# Nanobody substitutions against a DUF4242 domain

The target is a DUF4242 domain-containing protein from Actinomycetes.

Target sequence: MYLAIVTLVPGAATPRQPIDEQVLVDVLWTRVTPTDRIEHISTAVSADVIELGFYVHAENRREADRAARSIGDRACGTVPVLREWRPAPGARDQ

Starting nanobody, numbered sequentially: DVQLQESGGGLVQAGGSLRLSCAASGSISSLLAVGWWRQAPGKEREFVARIIERDNIKLADSVKGRFTISIDSAENTLALQMNRLKPEDTAVYYCFALDYGQYWGQGTQVTVSS

Here is the predicted structure of the unmutated complex.
Amino acid sequence: MYLAIVTLVPGAATPRQPIDEQVLVDVLWTRVTPTDRIEHISTAVSADVIELGFYVHAENRREADRAARSIGDRACGTVPVLREWRPAPGARDQ
Amino acid sequence: DVQLQESGGGLVQAGGSLRLSCAASGSISSLLAVGWWRQAPGKEREFVARIIERDNIKLADSVKGRFTISIDSAENTLALQMNRLKPEDTAVYYCFALDYGQYWGQGTQVTVSS
């Protein structure tokens, strides 16, 4: 099992109100499919960064990072509260 | 921007029932998530119930079997039916919504006497 992190950064304006982390986890589960092989989701929300932690039951780290990136992209595209956020490039995204 | 207004709070005897309603300025059924939190004196705000995208329902363990959450699309309201109320349910109940931001109502007091 691998922990894959997707880091989100704000687009134009910094959100003024923190997002409830419990509700965000629940919403992310609605964007997960069985083929993503997600065991657990965690989030950390701050004023200028959102970190999405996906615990992926994958064969290797590269597969886990790819699955997490796919979910992160899907979430930013379809979850209204995340529309002004975008995945940032990071060591784990490579 | 979503404006939320709670109603239906009050004083009730233990074992009784109350129904809370929350009116929204926009379509409730189009919101990503809606729900209820509560805060008792001297305690942190705690989760009670929520609905994600009209049909994904979750209730706190402390209220399962006693509380029911629902959306009335015709009235455009979020409801919390509270049965078999206990003194421990005494709190200010807040309606909440999540869409492009996170929004809260002003709260309605529920007091359950023993």

All structures and effects on binding described here are computed, not measured.

Design 1. With Y100M and G101F in CDR3, predicted affinity rises. M100 gives up the tyrosine's contacts with target P80 and R83, while its backbone hydrogen-bonds to target Q17. G101 only grazed target V81, whereas F101 lays a ring against P15 and Q17 in a target loop. The added nonpolar contact may help, though the substitutions are not separated. This design becomes the parent.

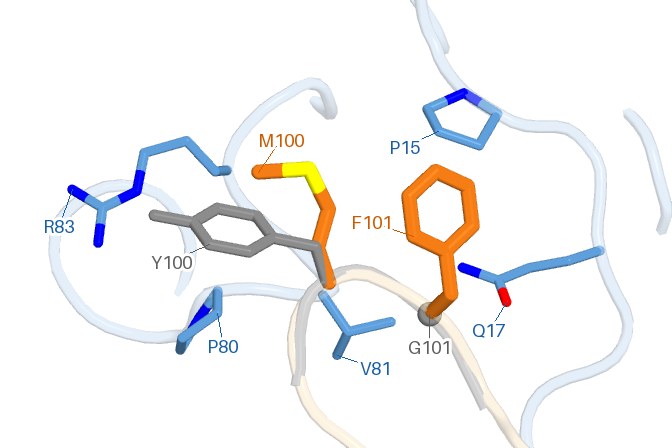
Y100M and G101F near target P15, Q17, P80 and R83, with old side chains gray, new ones orange and target residues blue. Only one of the repeated predictions is pictured each time, with dashes for its possible hydrogen bonds; the text goes by what most predictions agree on, which may be fewer bonds.

Design 2. A33L in CDR1, together with the reversion M100Y, is computed to be favorable. L33 only brushes target V23 and V27. Y100 keeps the backbone bond to Q17, meets target P15 and R83, and hydrogen-bonds to target E84. Elsewhere, binder I52 gains target T30, while binder F96, F101 and Q102 lose some contact. Either substitution could supply the gain, and both carry forward.

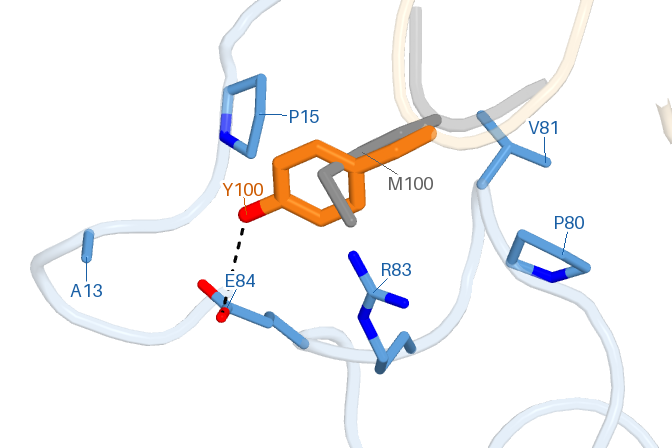
M100Y beside target P15, R83 and E84.

Design 3. The CDR3 pair L98M and D99R gives a far poorer predicted binder. M98 adds target V23 to the leucine's contact with V81, and R99 retains the contact with P80 and the backbone bond to V81. Binder Y100, however, loses its hydrogen bonds to Q17 and E84, suggesting that the loop shifts. The parent stays.

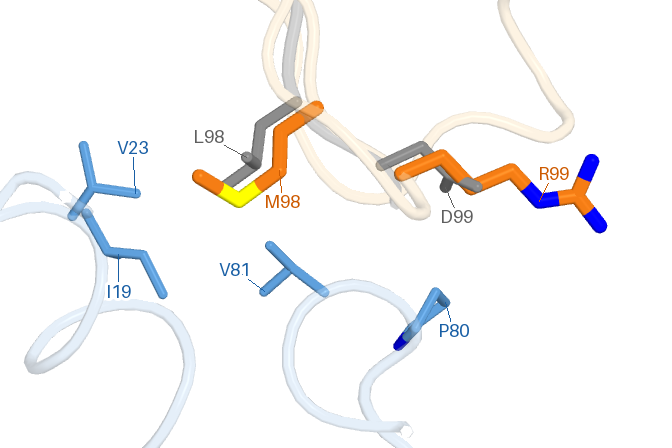
L98M and D99R with target V23, P80 and V81.

Design 4. D99Y alone is predicted to improve binding. Like the aspartate, Y99 rests against target P80 and bonds backbone to backbone with V81. An aromatic ring probably suits the nonpolar proline better than a charged group does. Binder Y100 trades target E84 for P80, and binder F101 and Q102 regain target Q17 and I19, respectively. Y99 joins the parent.

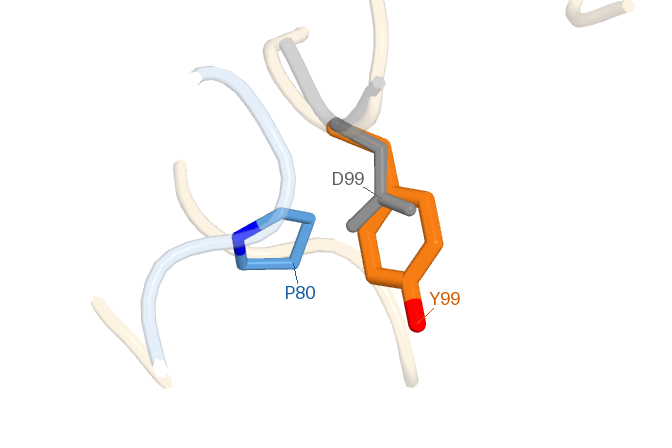
D99Y next to target P80.

Design 5. Combining I52L in CDR2 with F101L makes predicted affinity fall sharply. L52 meets the same target helix residues as isoleucine: D26, V27 and T30. L101 keeps P15 but loses Q17, binder Y100 loses its backbone bond to Q17, and binder R50 fits less closely against D26. Altered side-chain shape at either site could be responsible, and neither substitution is kept.

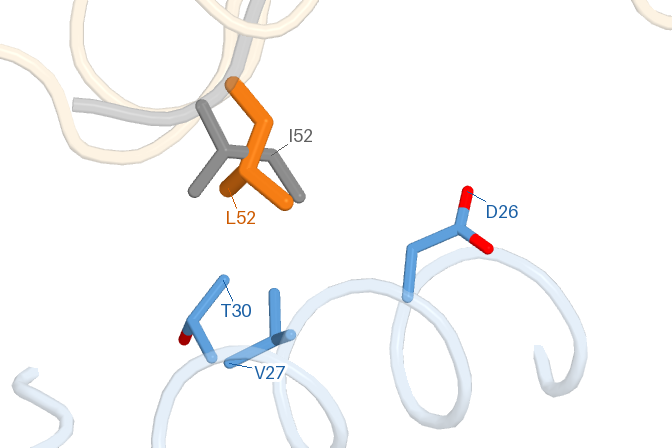
I52L against target D26, V27 and T30.

Design 6. Y100S is inferior to the parent by the score. Serine preserves the backbone bond to target Q17 but lacks the ring that covered P80 and R83, and binder Q102 loses target I19. That lost contact may explain the decline, so the parent retains tyrosine.

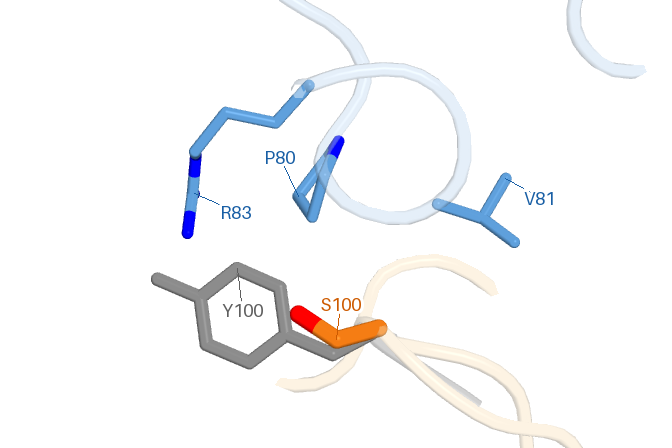
Y100S near target P80, V81 and R83.

Design 7. E53G in CDR2, paired with F101G, is computed to be strongly unfavorable. The parent's E53 forms a salt bridge with target R31, and its F101 lies against P15 and Q17. Glycines can supply neither interaction and make the loops more flexible. No reliable bound arrangement emerges, and the parent is unchanged.

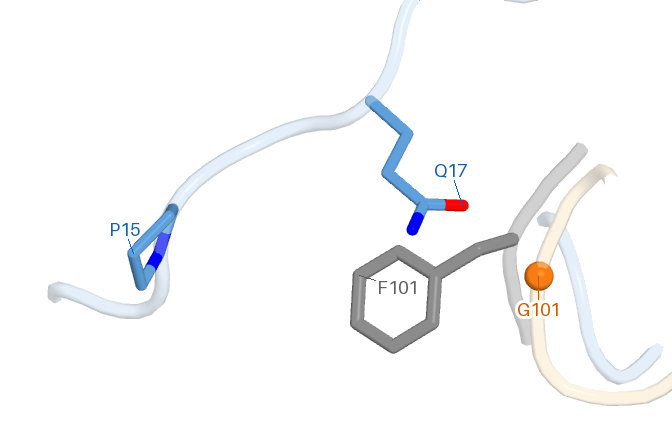
F101G with target P15 and Q17.

Design 8. Applying I52V and Y100S together is predicted to impair binding severely. The shorter V52 holds target T30 but no longer reaches D26 or V27. S100 hydrogen-bonds to target R83 and keeps its backbone bond to Q17. Y100S alone costs less in design 6, so trimming position 52 probably adds a penalty of its own. Both are dropped.

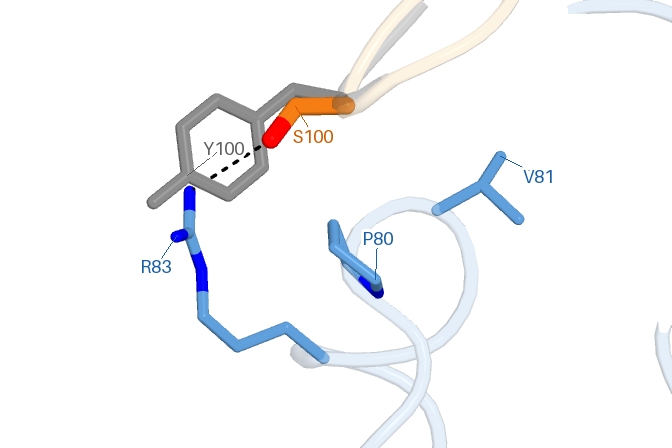
Y100S beside target P80, V81 and R83.

Design 9. L32M in CDR1 leaves predicted affinity about level. Methionine keeps the leucine's contacts with target V27 and P80 and extends to V79. A flexible nonpolar chain seems an adequate replacement on this hydrophobic patch, but without a gain the parent keeps L32.

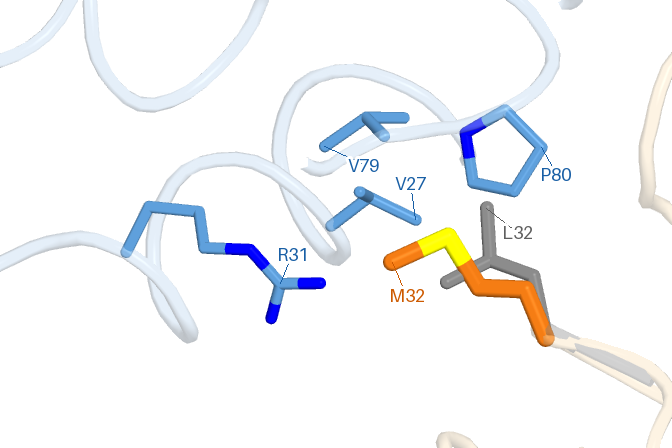
L32M among target V27, R31, V79 and P80.

Design 10. K58L in CDR2 and F96L in CDR3 yield a poorer predicted binder. L58 cannot form the lysine's salt bridge with target D26 and finds no lasting contact. Position 96 only skims target V23 with either side chain. Binder R50 also loosens against D26, and Q102 loses a hydrogen bond to the backbone of target P18. The missing charge is a plausible but unisolated cause, and the parent stands.

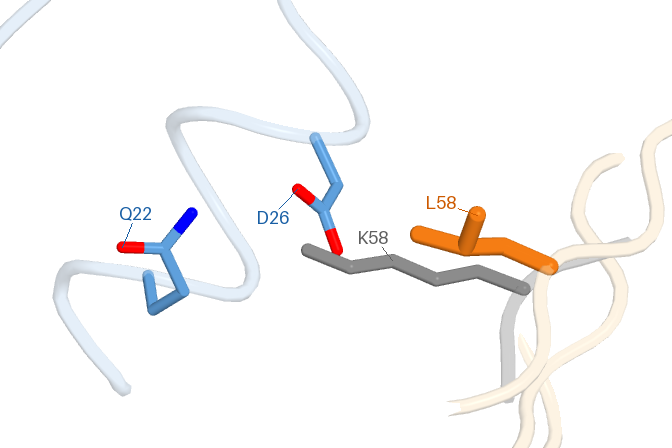
K58L near target Q22 and D26.

Design 11. I52E is far inferior by the score. Isoleucine sits against target D26, V27 and T30, whereas the glutamate variant cannot be placed on the target with confidence. A negative charge beside D26 and the nonpolar V27 would probably be both repelled and poorly solvated. I52 remains.

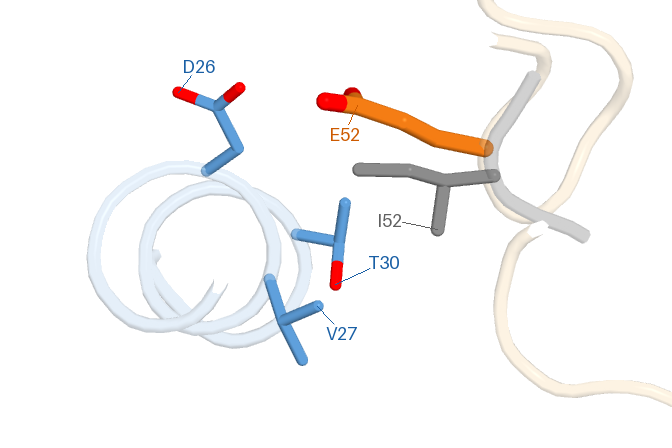
I52E, laid onto the parent's pose, with target D26, V27 and T30.

Design 12. Y100T with F101G is computed to be roughly neutral. T100 loses the backbone bond to target Q17 and only brushes P80, V81 and R83, while G101 gives up P15 and Q17. These losses do not explain the unchanged outcome. Since glycine is tolerated at 101 here, E53G becomes the likelier cause of the drop in design 7. The parent is retained.

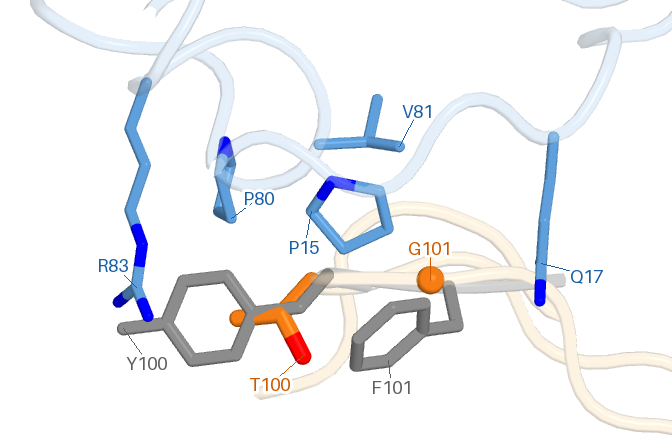
Y100T and F101G near target P15, Q17, P80, V81 and R83.

Design 13. Under L32R and the CDR2 substitution R50L, predicted affinity falls steeply. No dependable complex is modelled. R32 puts a charge where leucine met target V27 and P80, close to the positive R31, and L50 cannot keep the salt bridge with target D26. Either change could suffice, and neither carries forward.

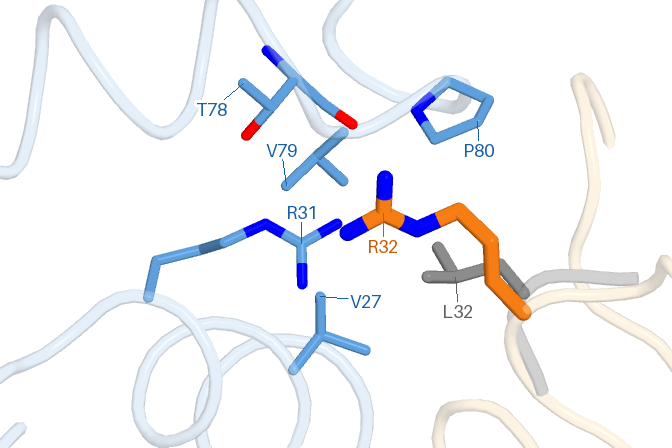
L32R, overlaid on the parent's pose, with target V27, R31, V79 and P80.

Design 14. N56T in CDR2 is predicted to impair binding greatly. Asparagine only grazes target T30, and threonine makes no persistent contact. Binder K58 gains contact with target D26, while Q102 loses I19. Such small changes do not account for the outcome, although a branched side chain might disturb the shape of the loop. N56 stays.

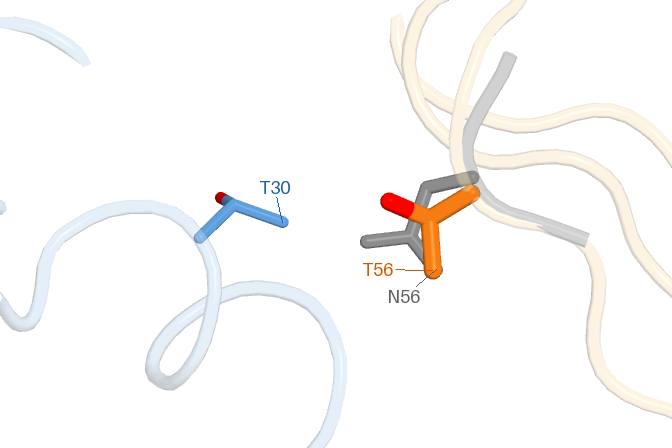
N56T beside target T30.

Design 15. L32V is a much poorer predicted binder than the parent. Valine still meets target V27 and P80, so the contacts alone offer no explanation. Because the longer methionine is tolerated, valine may simply be too short to fill the space well. It is not adopted.

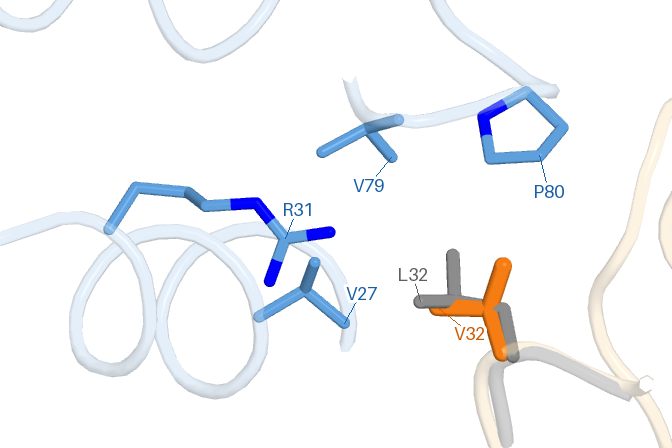
L32V facing target V27, R31, V79 and P80.

Design 16. L32F with Y100Q is superior by the score. F32 keeps target V27 and P80 and adds R31 and V79. Q100 loses the backbone bond to Q17 and touches P15, P80, V81 and R83 only lightly, while binder R50 and I52 fit less closely against D26. Fuller coverage by the phenyl ring is the likelier source of the gain, though neither substitution is tested alone. This design becomes the parent.

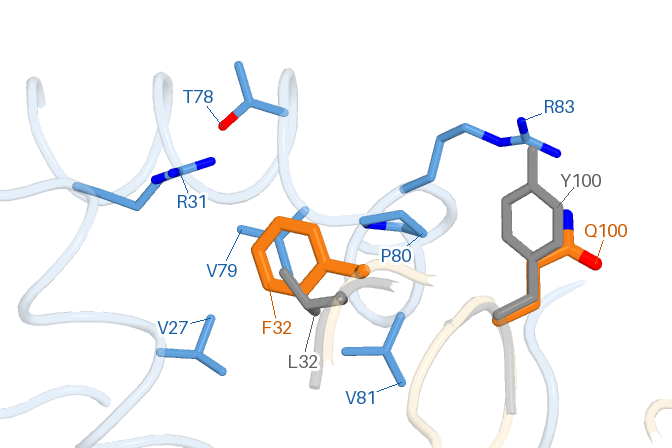
L32F and Y100Q with target V27, R31, V79, P80 and R83.

Design 17. L98F in CDR3 is computed to be unfavorable. F98 keeps the leucine's contact with target V81 and adds I19, V23 and V27, and binder Q100 gains a backbone bond to Q17. The extra contacts do not explain the decline, though the ring may crowd the site. The parent keeps L98.

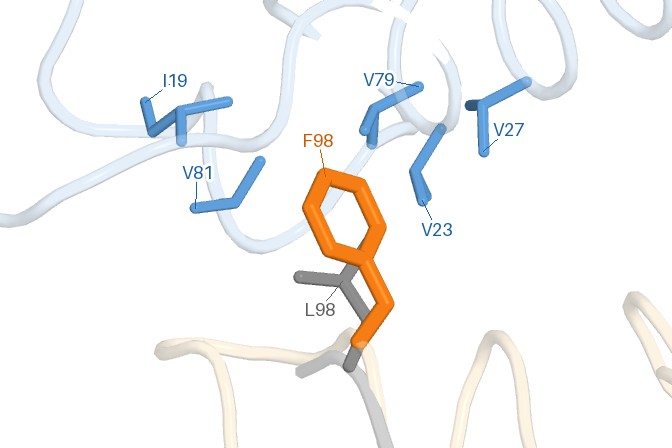
L98F among target I19, V23, V27 and V81.

Design 16 is the best overall. It carries L32F, A33L, D99Y, Y100Q and G101F, has a confidently modelled interface, and is a far better predicted binder than the starting nanobody.

Final sequence: DVQLQESGGGLVQAGGSLRLSCAASGSISSLFLVGWWRQAPGKEREFVARIIERDNIKLADSVKGRFTISIDSAENTLALQMNRLKPEDTAVYYCFALYQFQYWGQGTQVTVSS

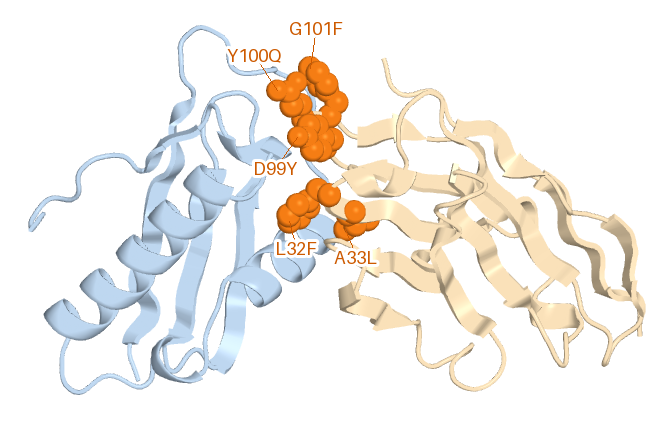
The final complex, with the target pale blue, the binder pale orange and side chains that differ from the start as orange spheres.

The predictions favor nonpolar side chains over target V23, V27, V79, P80 and V81, with complementary charges alongside. Binder position 32 suits leucine, methionine or the phenylalanine of the best design, and position 99 favors tyrosine against P80, with its backbone bonded to V81. Binder W37 and F96 cover V23, L98 meets V81, and I52 sits against V27 and T30. R50 and E53 pair with target D26 and R31, respectively. They and K58 appear worth keeping, although each is replaced only alongside another substitution.

Positions 100 and 101 look more adaptable. F101 covers target P15 and Q17, and the neighboring Q102 bonds to the backbone of target P18 and D20, yet T100 with G101 is tolerated. The predictions disfavor valine at 32, glutamate or valine at 52, threonine at 56, phenylalanine at 98 and serine at 100. Added contacts alone do not ensure higher predicted affinity on this surface.